Designing a minibinder for Moraxella tRNA nucleotidyltransferase

The target is tRNA nucleotidyltransferase from Moraxella.

Target sequence: MQVYLVGGAVRDKLLSCPIKDKDFMVVGATPADLLAHGFIQIGADFPVFLHPHTHAEYALARTERKNGKGHQGFVVQTEGVSLQDDLARRDLTINALAIEVIGLFDDTPRTGQVVDFYGGQNDLRHKLLRHVSSAFSEDPLRVLRVARFYARFYELGFTVAPDTAYLMQAIASRGELLHLSRERIWTECVKAFDETCAFAFFELLFDLDILKQILPELNTIWQDNTIRQITFDKLKTAHDKPLHIKFAILTYGFLDNKADLSKLCERLLTPKAITQFAQLFITHFNDLTHYQDISADKLLMLIENTKAQKDSTVLFDLIDAVEIVNNKTINREFFHHAISLYQSVTINDIDKTLKGKQIGDELTRLRLLTLSEFLKKAIL

Starting binder sequence: MTREELFDKLFRAMRELQEKGKFNPYSGEKAQKILSYVERRAYYKDDPSGLTESLLREALEVFERIVS

The predicted pose of the binder on its target:
């Protein structure tokens, strides 16, 4: 059997980048061969196995077998053709590279030469994101994957090859992106948000006139060049922040259009917590920006809407997001004090004859009074 | 079901339980190799091409069995 390291690990080795994970392909072996070496089969109908110690993924390459009827019967196994066919269905030439692993079960396995059928090494040298073959069009999700790799390698100076950009635009113009599942789109967005230059994913799709097919609400907002540039700049600044903060910053342009934010979140099937955080960010952005002039009723709403009286994490994550967008610090002690004062008013402070809705109304009234007194002192 | 429909059904259901703290594809009593594989391929690997219709169907059947 022959074993090949394939895909991103080979690319990253040649770029001298940290290798995130290793994927392998096995040619000239059966499932029984891998099971005999202690490999763990993942699925009954899928030829992927886990290494018993590293848990690295090993995929069996297709073996072409043709049995003629009558007087001709032969099995043709062309190992180089099988590897070439598998690599041809990858997205980018730089991801369609392989290195043979020699002596996989030895104490120190060795690496052979780089296998390159599609010019991936030349595209690495010229910093080009280029599709491997016409098979690219078989999965329109690859349009988003190119944008994700553009974001990943943005600081290395990679660009999309002109013929690949044309193909991406052609796929979009045929309406093929409209059929992508919402979960697959969201998954690529999540991967893009993990990149330092996550903004470049959205920038490329916008610049190629593709974004309107998948994220029309963002495409509309970003017709305003100022909003678009602020969003991309602040998303870059937020690169090390949690996903919910990055997504909220992405939605900066929706400050005046909460309905379109809701449409975007439904379109992407964003997790409830991420959706709710973005909605709170849009709702409270201006009050947090101008917190030194906040009214008692808006401060109460901010505390209650974020549930800061129970757990202040959401409120302070909103503050983090607003600080990034505005490039200006917010006094956190102001909010710690406001929360403490809100908490200081309990059912013990109200008339015990009150019942039902009257209890909640009186708690609200007393909390407003307490916050009003706090704000009078803070002005001074 | 199509590949896309299977993907949506599986991952929406997994995400719902993960958000409630009732499922972890990588650890605990309900961890299964096929579910952690599809999770890794979808979210952490550079190439999701291994998420075929047949694999997603098998993964969904496993998921439904362990959470029923």
């Amino acid at each position: 059997m022959q074993v090949y390291l394939v895909g991103g690990a080979v690319r990253d080795k040649l770029l001298s980048c940290p290798i995130k994970d290793k994927d392998f392909m096995v040619v000239g072996a059966t499932p029984a061969d891998l099971l005999a070496h202690g490999f763990i089969q993942i699925g009954a109908d899928f030829p992927v196995f886990l290494h018993p110690h590293t848990h690295a993924e090993y995929a069996l390459a297709r073996t072409e077998r043709k049995n003629g009827k009558g007087h001709q019967g032969f099995v043709v196994q062309t190992e180089g053709v099988s590897l070439q066919d598998d690599l041809a269905r990858r997205d980018l030439t730089i991801n369609a590279l392989a290195i043979e692993v020699i002596g996989l079960f030895d104490d120190t396995p060795r690496t052979g030469q780089v296998v390159d059928f599609y010019g991936g090494q030349n595209d690495l040298r010229h910093k080009l994101l280029r599709h491997v073959s016409s098979a690219f069009s078989e999965d329109p999700l690859r349009v988003l994957r190119v944008a994700r790799f553009y974001a990943r390698f943005y600081e290395l100076g990679f660009t999309v090859a002109p013929d690949t950009a044309y193909l991406m635009q052609a796929i979009a113009s045929r309406g093929e992106l409209l059929h992508l599942s919402r979960e697959r789109i969201w998954t690529e967005c999540v991967k893009a948000f993990d990149e330092t230059c996550a903004f470049a994913f959205f920038e490329l799709l916008f610049d190629l006139d593709i974004l309107k097919q998948i994220l029309p609400e963002l495409n509309t907002i970003w017709q305003d060049n100022t909003i678009r540039q602020i969003t991309f700049d602040k998303l870059k600044t937020a690169h090390d922040k949690p996903l919910h903060i990055k997504f909220a910053i992405l939605t900066y342009g929706f400050l005046d259009n909460k309905a379109d934010l809701s449409k975007l979140c439904e379109r992407l099937l964003t997790p409830k917590a991420i959706t709710q955080f973005a909605q709170l960010f849009i709702t409270h952005f201006n009050d947090l920006t101008h917190y030194q002039d906040i009214s008692a009723d808006k401060l109460l709403m901010l505390i209650e809407n974020t549930k800061a009286q129970k757990d202040s994490t959401v409120l302070f994550d909103l503050i983090d997001a607003v600080e990034i967008v505005n490039n200006k610090t917010i006094n956190r002690e102001f909010f710690h004090h406001a929360i403490s004062l809100y908490q200081s008013v309990t059912i013990n402070d109200i008339d015990k004859t009150l019942k039902g809705k009257q209890i909640g109304d009186e708690l609200t009234r007393l909390r407003l009074l307490t916050l009003s007194e706090f704000l009078k002192k803070a002005i001074l | 079901m199509t590949r896309e429909e299977l993907f949506d059904k599986l991952f929406r259901a997994m995400r719902e339980l993960q958000e409630k703290g009732k499922f972890n594809p990588y650890s605990g009593e309900k961890a299964q190799k096929i579910l952690s594989y599809v999770e890794r391929r979808a979210y952490y690997k550079d190439d999701p091409s291994g998420l075929t219709e047949s694999l997603l169907r098998e993964a969904l059947e496993v998921f439904e069995r362990i959470v029923s």

Every structure and outcome here is a computed prediction, untested by experiment.

The first round puts leucine in place of Asp8, in the binder's first helix. The aspartate lies against the target's Ser181 and Glu183, hydrogen bonding to the serine and to the glutamate's backbone. The predicted call: worse. No reliable binding pose emerges, plausibly because leucine's side chain cannot make those bonds. The starting design remains the reference, the best design so far.

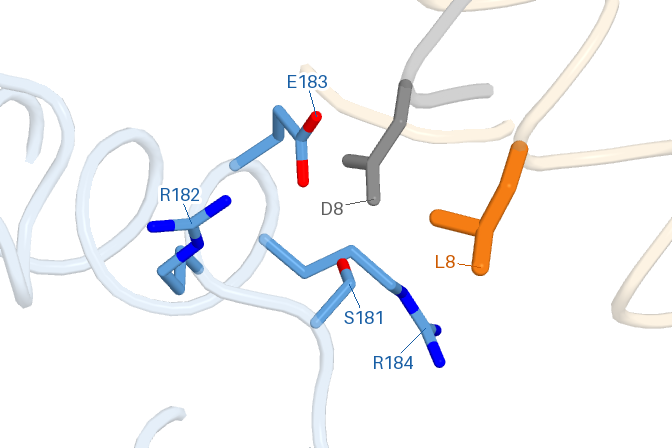
Leucine in place of Asp8 near target residues Ser181 to Arg184, with the old side chain gray, the new one orange and the target blue. Dashes in these pictures mark polar contacts in a single prediction; the discussion ignores those that don't recur across predictions.

Next the binder gets glutamine in place of Tyr44, at the end of helix two, and aspartate in place of Pro48, in the following loop. The tyrosine grazes the target's Asp21 and Lys191, and the proline rests on its Arg145. The predicted outcome is an improvement, and this becomes the reference. The binder repositions, with Gln44 brushing the target's Asp21 and Asp48 lightly touching its Arg90, Asp91 and Arg145. A negative charge may suit those arginines, but neither replacement can be credited alone.

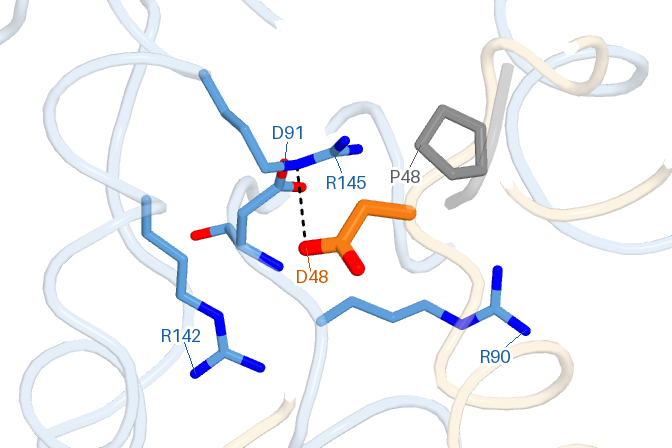
Aspartate in place of Pro48 near target Arg90, Asp91 and Arg145, with the old binder overlaid on the new pose.

Round three returns to leucine in place of the binder's Asp8, which now has no lasting contact with the target. Predicted affinity roughly matches the reference, which stays. The pose moves, and leucine makes no lasting contact either. Position 8 seems to matter only when the pose lets it bond to the target.

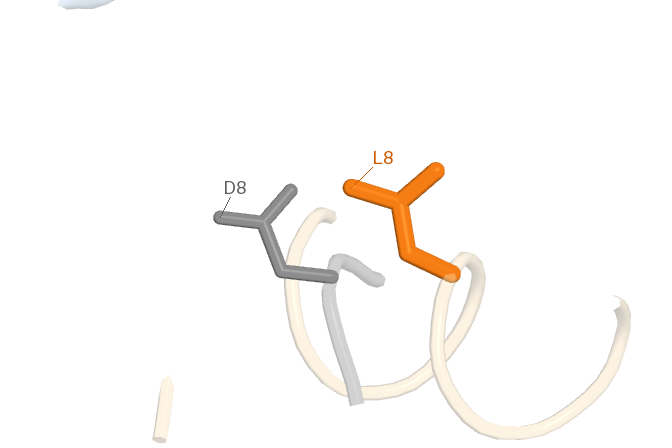
Leucine in place of Asp8, with no target residue near enough to draw.

Round four tries serine in place of Gly50, a binder loop residue that just reaches the target's Arg90. Modelled recognition of the target is about equal to that of the reference, so glycine stays. In a shifted pose, Ser50 makes a backbone hydrogen bond to the target's Asp86, while the binder's Tyr37 loses one to target Glu57. Gains and losses may cancel.

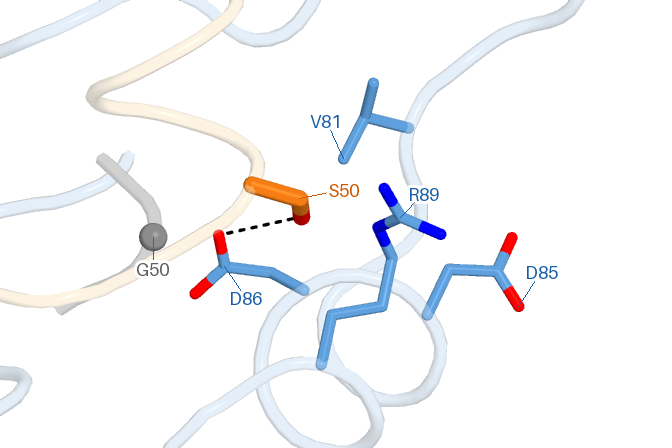
Serine in place of Gly50 near target Asp85, Asp86 and Arg89.

Round five pairs alanine in place of the binder's Asp47, which grazes the target's Arg145 from the loop, with lysine in place of Arg57, a third-helix residue without steady target contact. The predicted call: far worse. The variant has no dependable pose and is dropped. Removing an acid near target arginines is a plausible cause, though this pair cannot establish it.

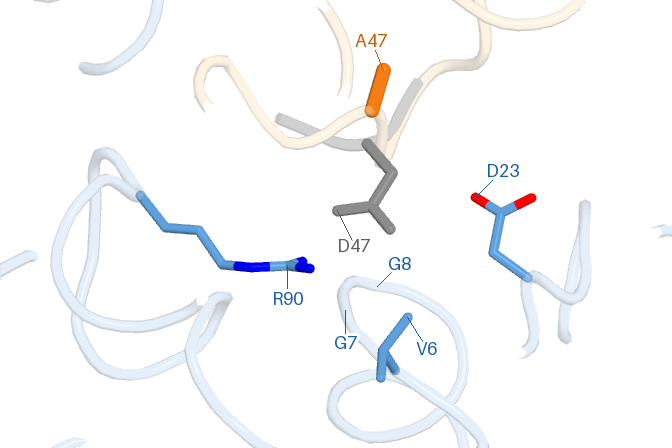
Alanine in place of Asp47, overlaid on the earlier pose near target Asp23 and Arg90.

A single change is then made to the binder: valine in place of that same Arg57. The computed outcome is a decline, and arginine stays. Valine makes no steady contact, and the hydrogen bond from binder Tyr37 to target Glu57 disappears. Local contacts do not explain this, although valine's poor fit in helices could contribute.

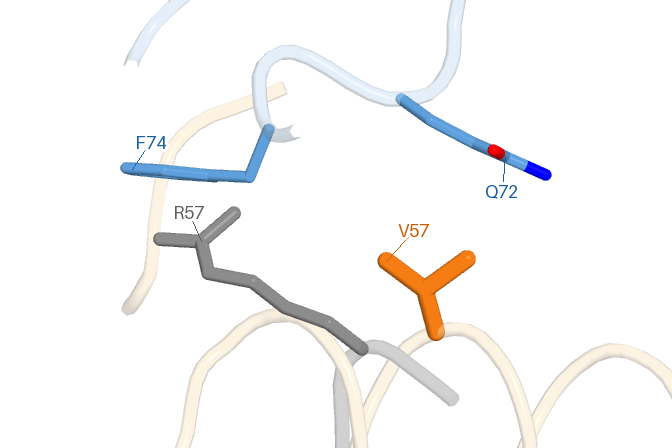
Valine in place of Arg57 near target Gln72 and Phe74.

Round seven puts phenylalanine in place of the binder's Glu4 and glutamine in place of its Ala59. From helix one, Glu4 lies against the target's Leu180, Ser181 and Arg184 and hydrogen bonds to the serine. From helix three, Ala59 touches target Phe46. Predicted affinity falls far below the reference, and both are discarded. No credible pose forms, perhaps because the ring cannot replace the hydrogen bonds, or because glutamine crowds Phe46.

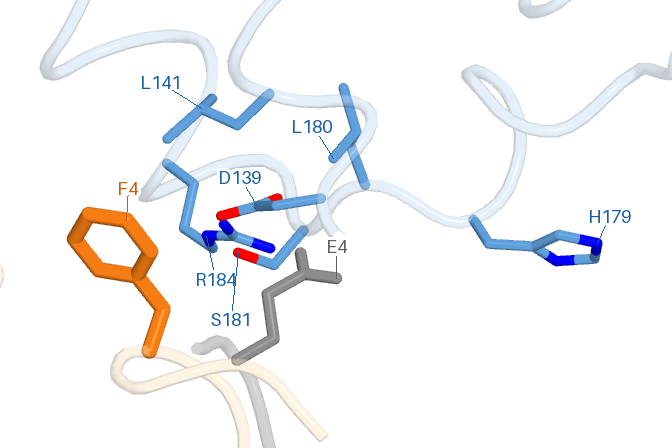
Phenylalanine in place of Glu4 near target Leu180, Ser181 and Arg184.

Round eight combines leucine in place of Met1, at the binder's tip and without lasting target contact, with tyrosine in place of Ala59, the neighbor of target Phe46. Predicted recognition is far poorer than in the reference, which stands. Again the pose is unresolved. Both variants that enlarge Ala59 fare badly, suggesting limited room there, though each carries another replacement.

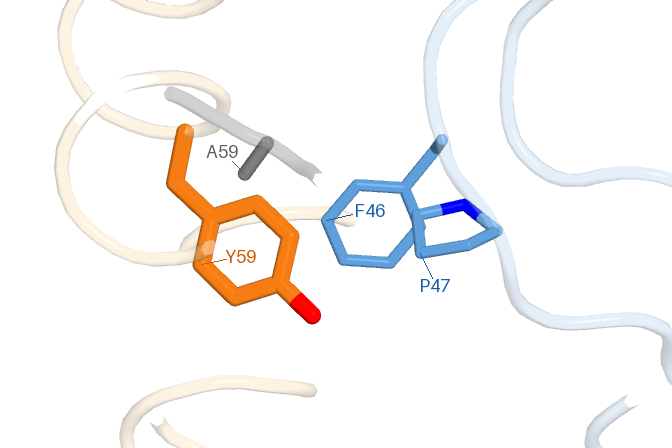
Tyrosine in place of Ala59 near target Phe46 and Pro47.

Round nine tries aspartate in place of Ser49, a binder loop residue in faint contact with the target's Arg90. The predicted call: no real difference, so serine stays. Asp49 forms a salt bridge with Arg90 but also sits close to the target's Asp23. Repulsion probably offsets the attraction.

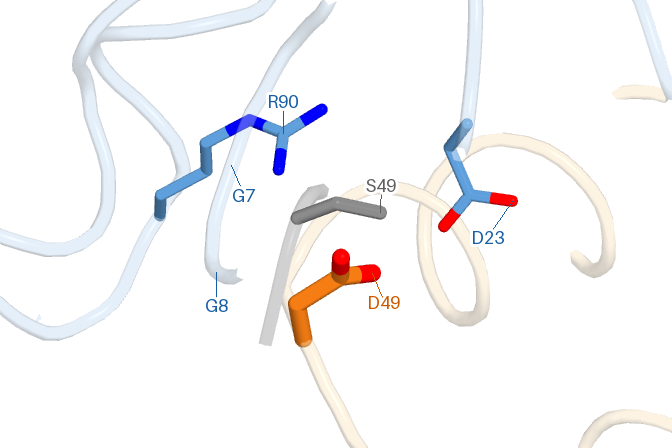
Aspartate in place of Ser49 near target Asp23 and Arg90.

The binder next takes methionine in place of Phe7, which leans on the target's Arg184 from helix one, and phenylalanine in place of Leu55, which nestles against target Phe46 and Val48 from helix three. The modelled outcome is a decline, and neither is kept. Met7 still touches Arg184, but Phe55 has no steady contact in the altered pose. The ring may fit that hydrophobic patch less well than leucine, though methionine could share the blame.

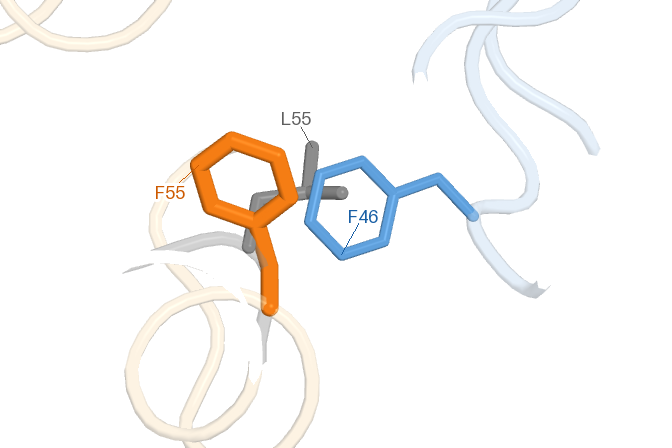
Phenylalanine in place of Leu55 near target Phe46, with the old binder overlaid on the new pose.

Round eleven again has phenylalanine in place of Leu55, now with alanine in place of Glu4, the binder's hydrogen-bonding partner for target Ser181. Predicted affinity drops far below the reference, which is unchanged. This time no reliable pose is found. Since the previous Phe55 variant kept one, the loss of Glu4 is suspect, consistent with round seven.

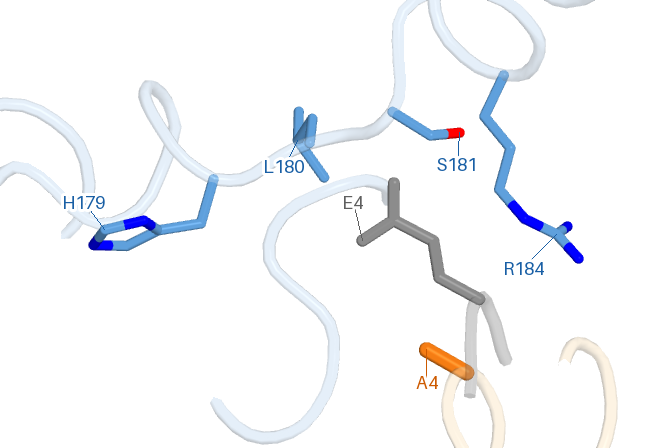
Alanine in place of Glu4, overlaid on the earlier pose near target Leu180, Ser181 and Arg184.

Round twelve puts aspartate in place of Thr52, a binder loop residue with no lasting target contact. Predicted recognition is greatly improved, and the variant becomes the reference. Asp52 forms a salt bridge with the target's Arg62. The pose also adjusts, so the binder's Asp8 regains its hydrogen bond to target Ser181 and its Phe7 meets target Glu183. The new charge pair likely anchors the loop and helps seat helix one.

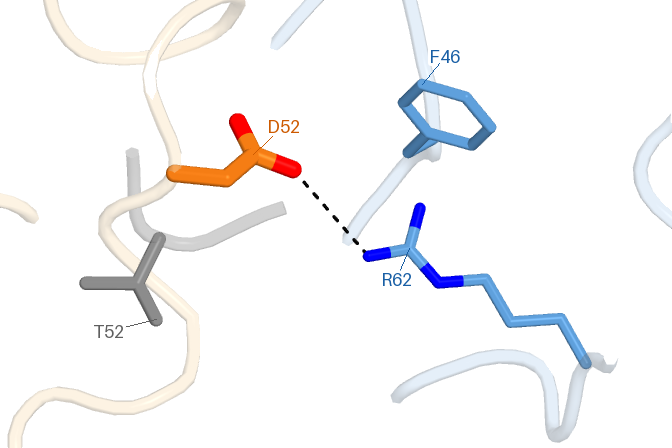
Aspartate in place of Thr52 near target Phe46 and Arg62, with the old binder overlaid on the new pose.

Round thirteen tests valine in place of the binder's Asp47, which now rests on the target's Arg145, close to the like charge of its Asp91. The predicted call: far worse. There is no trustworthy pose, and aspartate stays. Together with round five, this suggests that a nonpolar side chain does not suit these arginine-rich surroundings, even though it removes a repulsion.

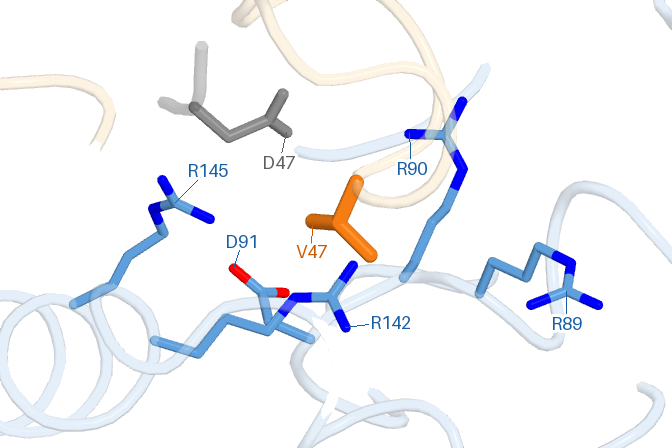
Valine in place of Asp47, overlaid on the earlier pose near target Arg90, Asp91 and Arg145.

The binder then receives arginine in place of Lys45 and glycine in place of Ser54. From the loop, Lys45 touches the target's Asp21, pairs with its Asp23 and makes a backbone hydrogen bond to its Lys191. Ser54, in helix three, has no steady contact. The predicted outcome is a decline, so the reference holds. Arg45 keeps those interactions and adds salt bridges to target Asp21 and Glu57, while binder Tyr43 loses touch with target Trp186. Glycine may loosen the helix, but the two effects cannot be separated.

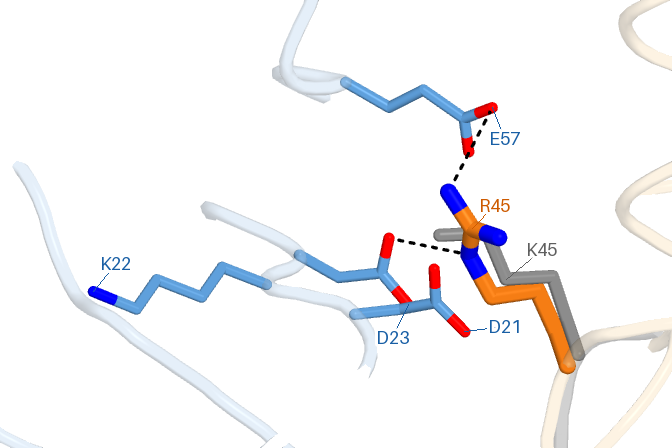
Arginine in place of Lys45 near target Asp21, Asp23 and Glu57.

Round fifteen brings methionine in place of the binder's Tyr37, which lies on the target's Ile42, Val48 and Glu57 from helix two, and leucine in place of the noncontacting Ser54. Predicted affinity is far lower than for the reference, and neither is kept. Met37 trades Val48 for Phe46, the pose shifts, and the binder's Asp8 lets go of target Ser181. The aromatic ring may help hold the binder in position, though both variants that replace Ser54 also lose ground.

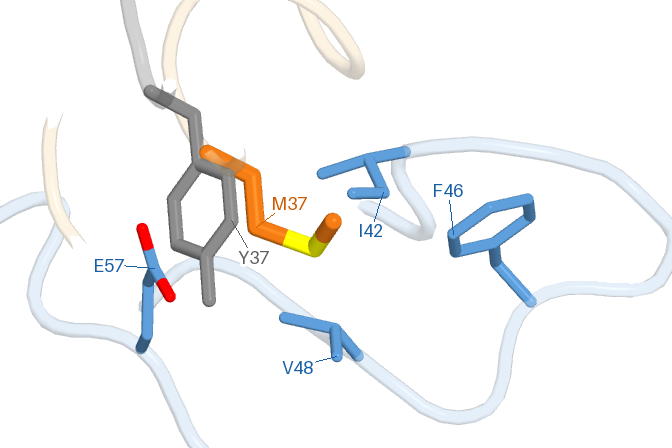
Methionine in place of Tyr37 near target Ile42, Phe46, Val48 and Glu57.

The best design is the one from round twelve, carrying Gln44, Asp48 and Asp52. It is predicted to bind far better than the start, with a confidently modelled interface.

Final binder sequence: MTREELFDKLFRAMRELQEKGKFNPYSGEKAQKILSYVERRAYQKDDDSGLDESLLREALEVFERIVS

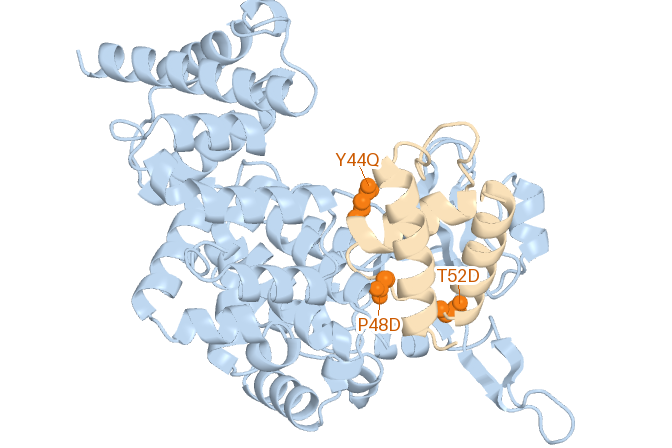
The final complex, with the target pale blue, the binder pale orange and the side chains that differ from the start as orange spheres.

The predictions favor an acidic binder loop facing the target's arginines. The clearest evidence is for Asp52, paired with target Arg62, and Asp47, against target Arg145. In the final model, binder Asp48 also pairs with target Arg145 and Arg184, and the untested Asp46 with target Arg11 and Arg152. The target's acidic Asp23 and Glu57 are met by basic side chains at binder positions 40, 41 and 45.

On helix one, the models favor hydrogen-bonding acids at positions 4 and 8, facing target Ser181. Evidence from paired replacements also supports keeping the binder's aromatic Tyr37 on target Ile42 and Val48, along with Leu55 and a small residue at 59.

The predictions argue against nonpolar side chains at binder positions 4, 8 and 47, bulk at 59, and valine at 57. Extra salt bridges alone do not ensure a predicted gain, especially when the new charge lands beside a like one.